The target is a GRAM domain-containing protein from Paenibacillus, possibly a single domain of it: MGINLNNQVFRYEGQVNYVKNFKEQSTGKLQITEDYLLFESYKVTMNQETFRIKLDEIQKIEKQKSFYIIPDKLKIYLKNNKEYVITTWDQEKIYKTLNRIK

The starting design is an 85-residue minibinder: NIIKEIIKILKTIVEILKKYVKKEEEEEDEDEKGKAAKAVNGLEIAVNILEEKVDEGEEDEDFLFMLYNVLNLFILFILTFFPSN

The predicted pose of the binder on its target:
């Protein structure tokens, strides 16, 4: 899915892993605008994934830790009970960005 | 054992990263200063957990998923802290 970003103001941009399930992760770019959270995996990855989430569809965002110590996971819960899990080395910044806007 | 060799490589990478992030901390601003060092510390702990499970013979399916997750975190570390200019 191609999203026109030429006129978008990015509140965050960085690299994350999208965790589709315990067997499938893809690395890509996460972008947060005023209206959307956008993920696009790098084209060289085996698991090519793209998704877009309207920020007003997010119900809550939960911070989690890998191995009980690494604060890397964000679970994004949508109002329709869908969930998205990403891992990032920038958890707090993304968390604050999403809570500030949504 | 191939898994043991992988863990040795990961421990070596951690030590290299520790030296690199320690050098960067001496020269960078305060807001970004601790992120890479904290990430390397977390990676070291994760690798040590994996090593303990190998030493205890707990190389089951859950271990393989943990190893997969750790490898993805290493890759993400490189992309996050060593981006192309």
């Amino acid at each position: 899915m191609g999203i026109n970003l030429n006129n978008q103001v990015f509140r965050y941009e960085g690299q994350v892993n999208y965790v589709k399930n315990f067997k499938e992760q893809s690395t890509g770019k996460l972008q947060i605008t005023e209206d959307y959270l956008l993920f696009e995996s790098y084209k060289v990855t085996m698991n090519q994934e793209t998704f877009r989430i309207k920020l007003d569809e997010i119900q809550k965002i939960e911070k989690q830790k890998s191995f009980y110590i690494i604060p890397d996971k964000l679970k994004i819960y949508l109002k329709n009970n869908k969930e998205y899990v990403i891992t990032t080395w920038d958890q707090e910044k993304i968390y604050k960005t999403l809570n500030r806007i949504k | 054992n191939i898994i043991k060799e992988i863990i040795k490589i990961l421990k070596t990478i951690v030590e290299i990263l520790k030296k690199y992030v320690k050098k960067e901390e001496e020269e960078e601003d305060e807001d970004e200063k601790g992120k890479a060092a904290k990430a390397v510390n977390g990676l070291e702990i994760a690798v040590n957990i994996l090593e303990e499970k190998v030493d205890e013979g707990e190389e089951d399916e859950d271990f393989l998923f943990m190893l997969y997750n750790v490898l993805n975190l290493f890759i993400l570390f490189i992309l996050t802290f060593f981006p192309s200019n």

The site combines target strands, including Gln15 to Asn17, Gln25, Asp72 and Lys73, with loops bearing the aromatic residues Phe22, Phe67 and Trp89. The binder meets it with its second and third helices. Nothing here was measured: all structures and effects on binding are computed. Each design is made from, and compared with, the baseline, meaning the best design so far.

The first design changes Asn69 to Glu and Leu76 to Phe, and is predicted to bind much more weakly. Both sit in helix 3, where Asn69 hydrogen-bonds to target Gln25 and Leu76 nestles among target Gln15, Val16, Asn17, Thr88 and Trp89. A ring may be too bulky there, but the variant cannot be placed reliably on the target, and neither substitution can be blamed alone.

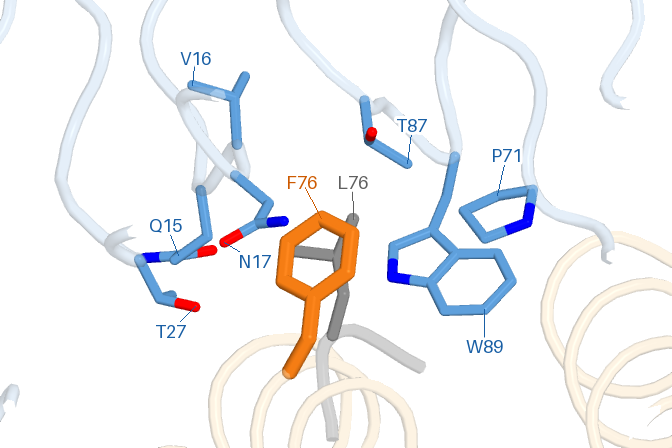
Leu76 to Phe near target Val16, Asn17 and Trp89, with the old side chain gray, the new one orange and target residues blue. Each close-up shows one of several predicted models, with close polar atoms joined by dashes; the text counts only contacts that most of the models share.

Changing Met66 to Pro and Tyr68 to Phe greatly reduces predicted binding. Met66 lay against target Phe67, while binder Tyr68 hydrogen-bonded to the backbone of target Gln25. No dependable complex emerges. Proline probably disturbs helix 3, and phenylalanine lacks tyrosine's hydrogen-bonding hydroxyl.

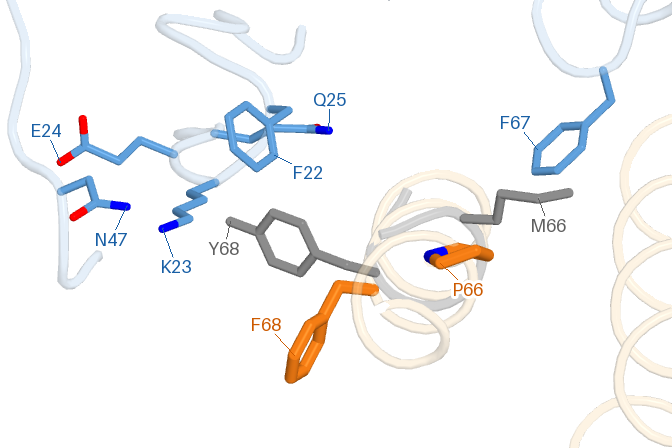
Met66 to Pro and Tyr68 to Phe, overlaid on the baseline's pose beside target Lys23, Gln25 and Phe67.

With Leu73 to His and Leu79 to Phe, the design is predicted to bind more tightly and becomes the baseline. Leu73 pressed a nonpolar side chain against target Asp72; histidine hydrogen-bonds to that residue while touching target Phe67, Thr87 and Trp89. Phe79 keeps leucine's contact with target Thr27 and also reaches Tyr42. Either the polar partner or the longer reach could explain the gain.

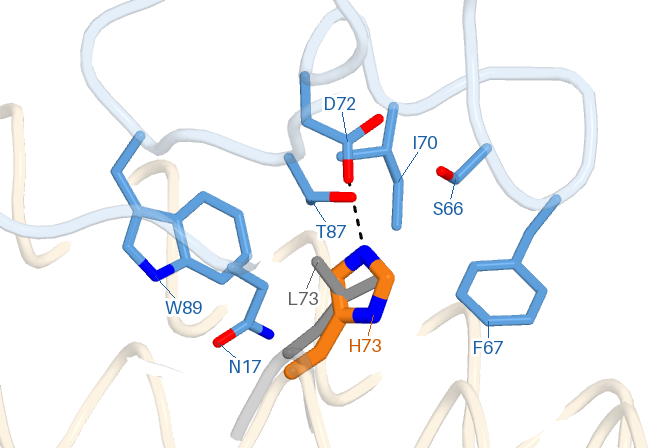
Leu73 to His among target Phe67, Asp72, Thr87 and Trp89.

Tyr68 to Arg together with Ile75 to Pro is expected to hurt badly. Binder Tyr68 lay along target Lys23 to Gln25, bonding to their backbone, whereas Ile75 only grazed target Thr27. The new arrangement is uncertain, but losing the ring and interrupting helix 3 are both plausible costs.

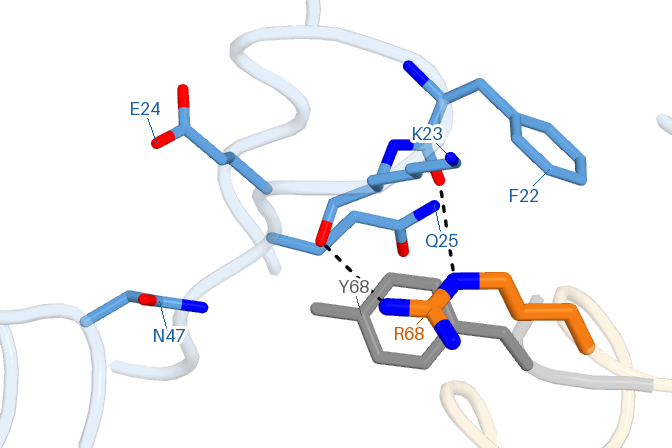
Tyr68 to Arg beside target Lys23, Glu24 and Gln25.

The single substitution Ala46 to Lys gives a far poorer predicted binder. This helix 2 alanine rests on target Phe67. Lysine yields no credible placement, perhaps because a long, charged chain fits poorly into a close hydrophobic contact.

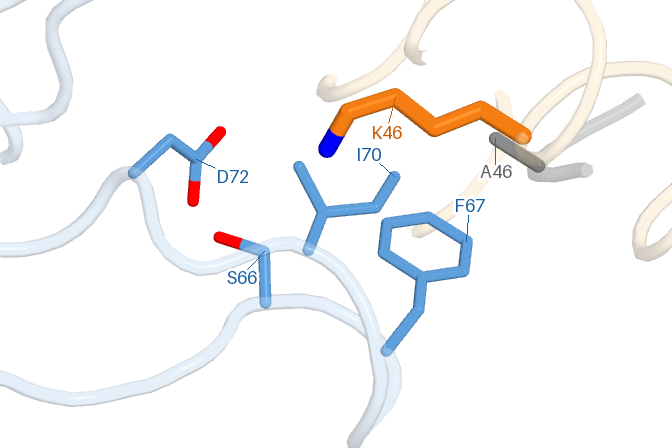
Ala46 to Lys near target Phe67 and Ile70.

Asp62 to Glu with Asn69 to Asp is predicted to strengthen binding, and both are carried forward. Position 62 has no stable contact before or after. Asp69 retains asparagine's contacts with target Gln25 and Phe67 and adds a salt bridge to target Lys73, while binder His73 gains a hydrogen bond to target Ser66. Adding a complementary charge without adding bulk is the likeliest explanation, though it is not tested alone.

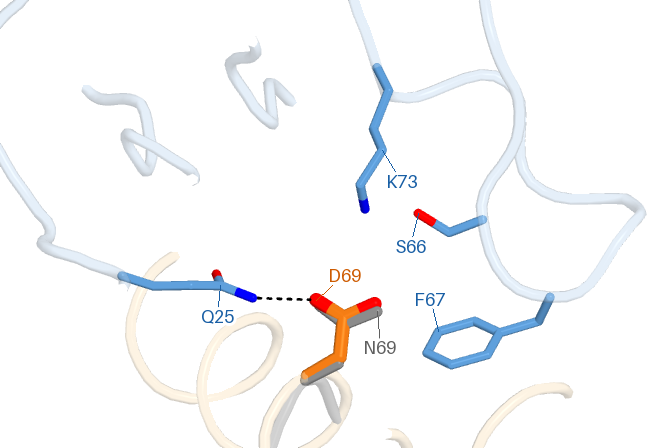
Asn69 to Asp with target Gln25, Phe67 and Lys73.

After Lys35 to Tyr and Asp69 to Tyr, predicted binding is sharply reduced. The original residues formed salt bridges with target Asp90 and Lys73, respectively. Tyr35 instead hydrogen-bonds to the target backbone around Trp89, and Tyr69 to target Ser66. These new bonds apparently do not repay the loss of the charge pairs.

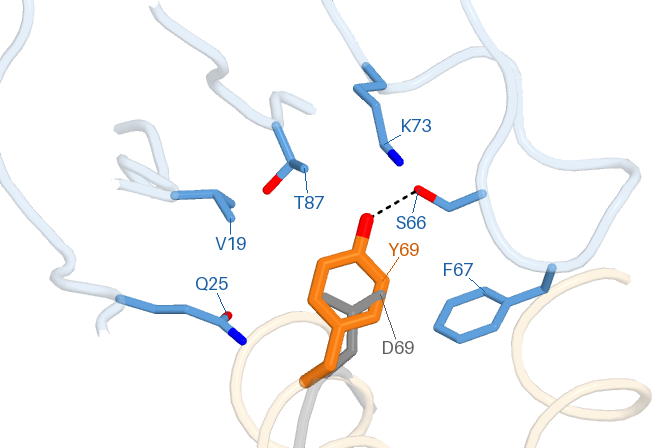
Asp69 to Tyr among target Gln25, Ser66, Phe67 and Lys73.

Ala37 to Tyr and Val70 to Thr leave predicted binding essentially unchanged, so the baseline stays. Neither residue at 37 engages the target steadily. Threonine only brushes target Phe67, where valine sat firmly, and binder His73 loses that ring too. These particular contacts seem dispensable.

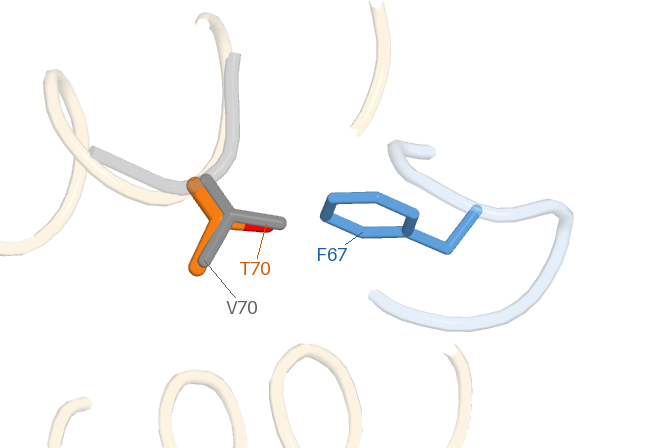
Val70 to Thr beside target Phe67.

Glu51 to Asp is expected to make little difference and is not kept. Neither side chain holds a target contact from this helix 2 position, and the charge is preserved.

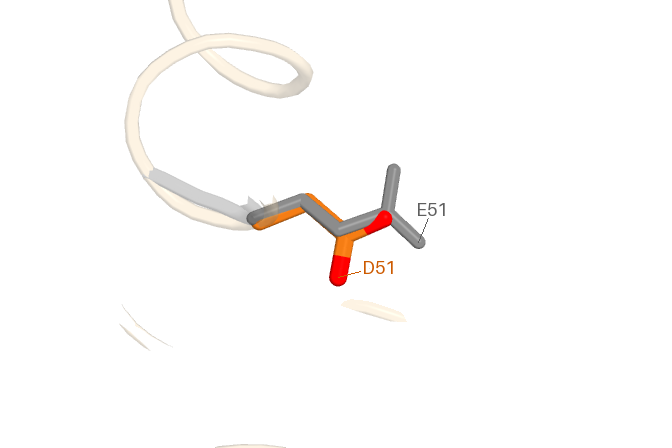
Glu51 to Asp, with no target residue near enough to draw.

A design with Phe65 to Glu and Val70 to Thr is predicted to bind about as tightly as the baseline, which stands. Phe65 touched target Phe22 and Lys23; glutamate keeps only Phe22. Thr70 again loosens the contact with target Phe67. Position 65 thus appears not to require an aromatic ring.

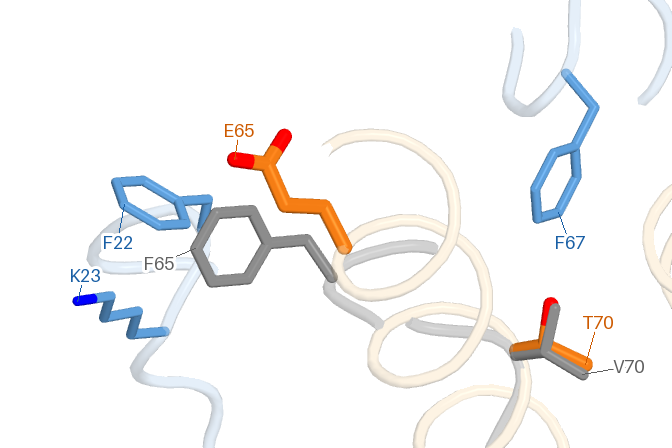
Phe65 to Glu and Val70 to Thr near target Phe22, Lys23 and Phe67.

Phe79 to Asn plus Phe81 to Leu is predicted to weaken binding greatly. Asn79 gives up target Thr27 and Tyr42 for a glancing touch on Gln15, and Leu81 no longer holds target Trp89. Binder Leu43 and Met66 lose contacts as well. The smaller side chains probably cover too little of the site.

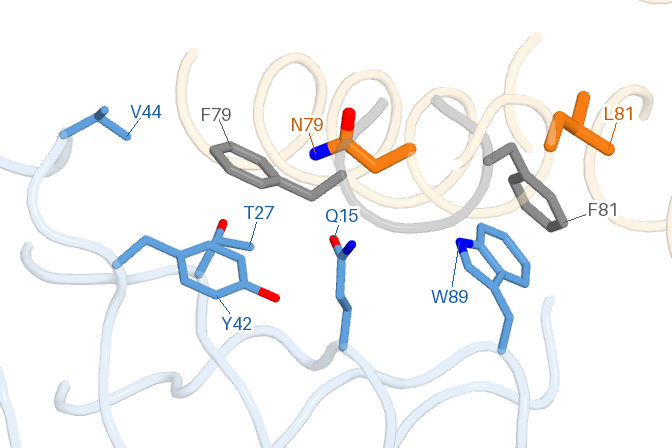
Phe79 to Asn and Phe81 to Leu near target Thr27, Tyr42 and Trp89.

Combining His73 to Phe with Phe79 to Pro makes a much poorer predicted binder, with no trustworthy position on the target. Phenylalanine cannot reproduce histidine's hydrogen bonds to target Ser66 and Asp72. Proline removes the ring that met target Thr27 and Tyr42, and may also distort the helix.

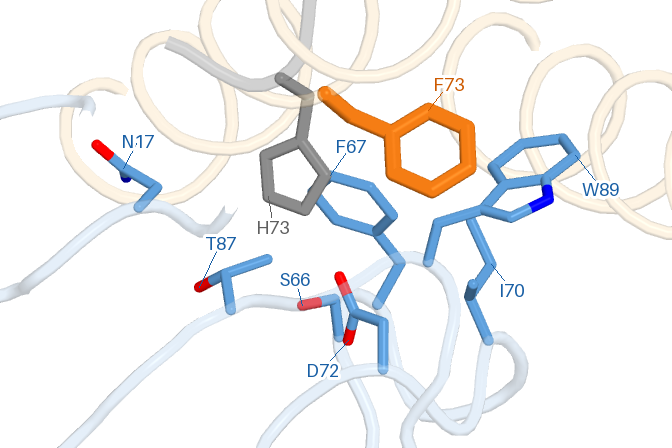
His73 to Phe among target Ser66, Asp72 and Trp89.

Leu43 to Phe and Leu76 to Phe are together expected to hurt severely. Both leucines touched target Trp89, from helices 2 and 3, and Leu76 also met the strand carrying target Val16. Crowding is a reasonable guess, although the modelled complex is too uncertain to show it.

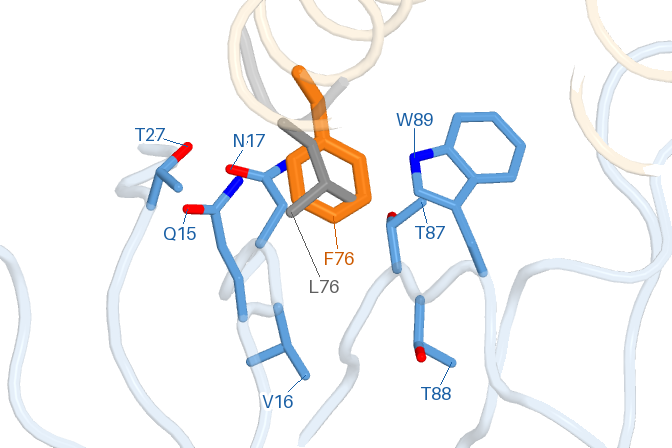
Leu76 to Phe beside target Val16, Thr87 and Trp89.

With Ile45 to Trp and Leu76 to Ile, predicted binding is greatly reduced. Trp45 preserves the contact with target Ile69 and adds a hydrogen bond to the backbone of target Phe67. Ile76 keeps target Val16 and Trp89 but loses Gln15, Asn17 and Thr87. Isoleucine branches closer to the backbone than leucine, so shape may matter here even at equal size.

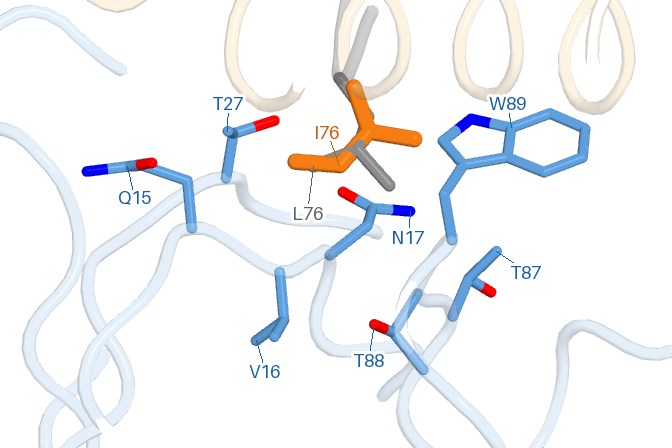
Leu76 to Ile among target Gln15, Val16, Asn17 and Trp89.

The design carrying Asp69 to Glu and Leu76 to Met is predicted to bind far more weakly. Despite its matching charge, the longer Glu69 forms neither the salt bridge to target Lys73 nor the hydrogen bond to Gln25. Met76 trades target Gln15 for Thr88. Elsewhere, binder Glu32 approaches the like-charged target Asp90, which may add to the cost.

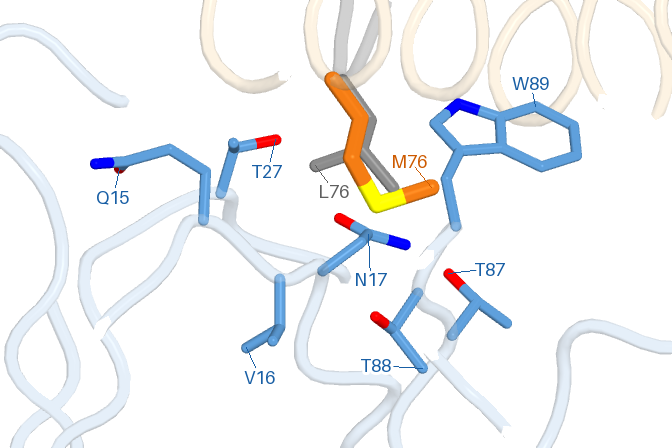
Leu76 to Met near target Gln15, Asn17, Thr88 and Trp89.

Gly42 to Thr is expected to help, and it joins the baseline. Glycine in helix 2 scarcely reached target Ile70, whereas threonine lies against both Ile70 and Trp89. Binder Ile49, Met66 and Phe77 gain contacts with target Phe67, Tyr68 and Trp89, respectively, although Leu43 leaves target Trp89 and His73 loses its bond to target Ser66. This lone substitution earns the credit, probably by filling a gap.

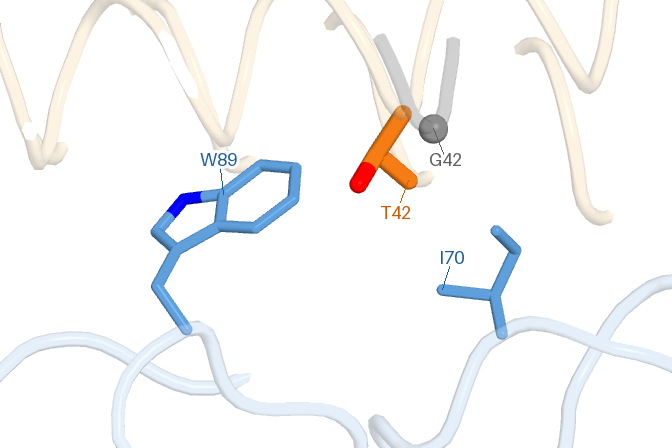
Gly42 to Thr beside target Ile70 and Trp89.

Glu62 to Asp with Asp69 to His is predicted to weaken binding substantially. Position 62 loses only a faint touch on target Tyr68. His69 hydrogen-bonds to target Gln25, Ser66 and Asp72 but forfeits the salt bridge to Lys73, and helix 2 loses contacts with target Phe67 and Ile70. Since earlier baselines tolerated Asp62, histidine is the likelier cause.

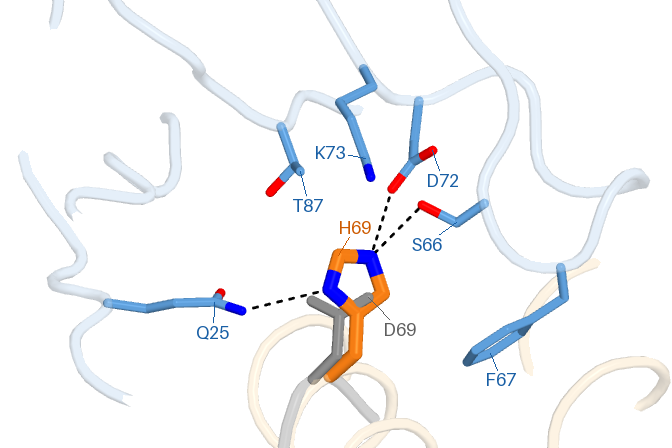
Asp69 to His among target Gln25, Ser66, Asp72 and Lys73.

Ala46 to Trp and Asp69 to Val produce a far poorer predicted binder. Valine still touches target Phe67 but cannot make aspartate's polar bonds. Trp46 extends beyond target Phe67 to Ser66 and Ile70, while binder Ile45 and Ile49 lose their contacts, suggesting that the large ring holds its neighbours away.

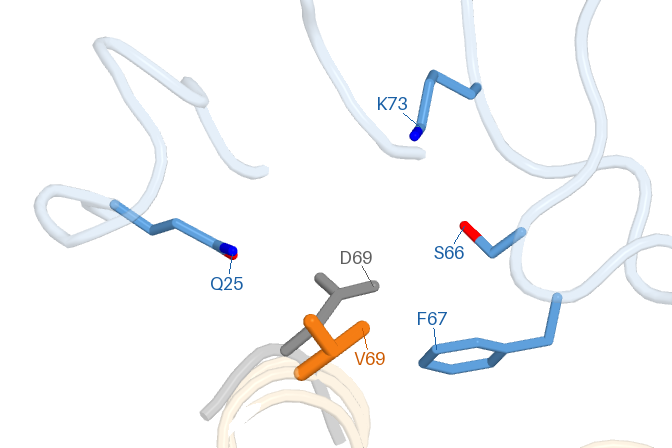
Asp69 to Val near target Gln25, Phe67 and Lys73.

The best design overall carries Gly42 to Thr, Asp62 to Glu, Asn69 to Asp, Leu73 to His and Leu79 to Phe. It is predicted to bind much more tightly than the start, with a confidently modelled interface.

Its sequence is: NIIKEIIKILKTIVEILKKYVKKEEEEEDEDEKGKAAKAVNTLEIAVNILEEKVDEGEEDEEFLFMLYDVLNHFILFIFTFFPSN

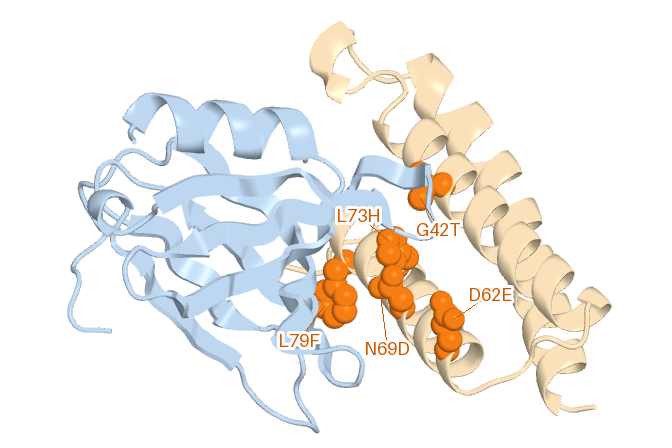
The whole final complex, with the target pale blue, the binder pale orange and side chains that differ from the start as orange spheres.

The predictions favor a binder that surrounds target Phe67 and Trp89 with closely fitting side chains and pairs with the polar groups nearby. On helix 2, that means a modest side chain such as threonine at 42, a small alanine at 46, and Lys35 facing target Asp90. On helix 3, they favor Tyr68 bonding to the target backbone, a short acid at 69 for target Lys73, histidine at 73 for target Asp72, leucine at 76, and aromatic rings at 79 and 81. Most of these preferences come from paired substitutions, so those at 42 and 46 are the most directly supported.

Binder positions 37, 51, 65 and 70 tolerate the substitutions tried. The predictions argue against proline in helix 3, bulk at 46, a different shape at 76, and exchanging salt bridges for extra hydrogen bonds.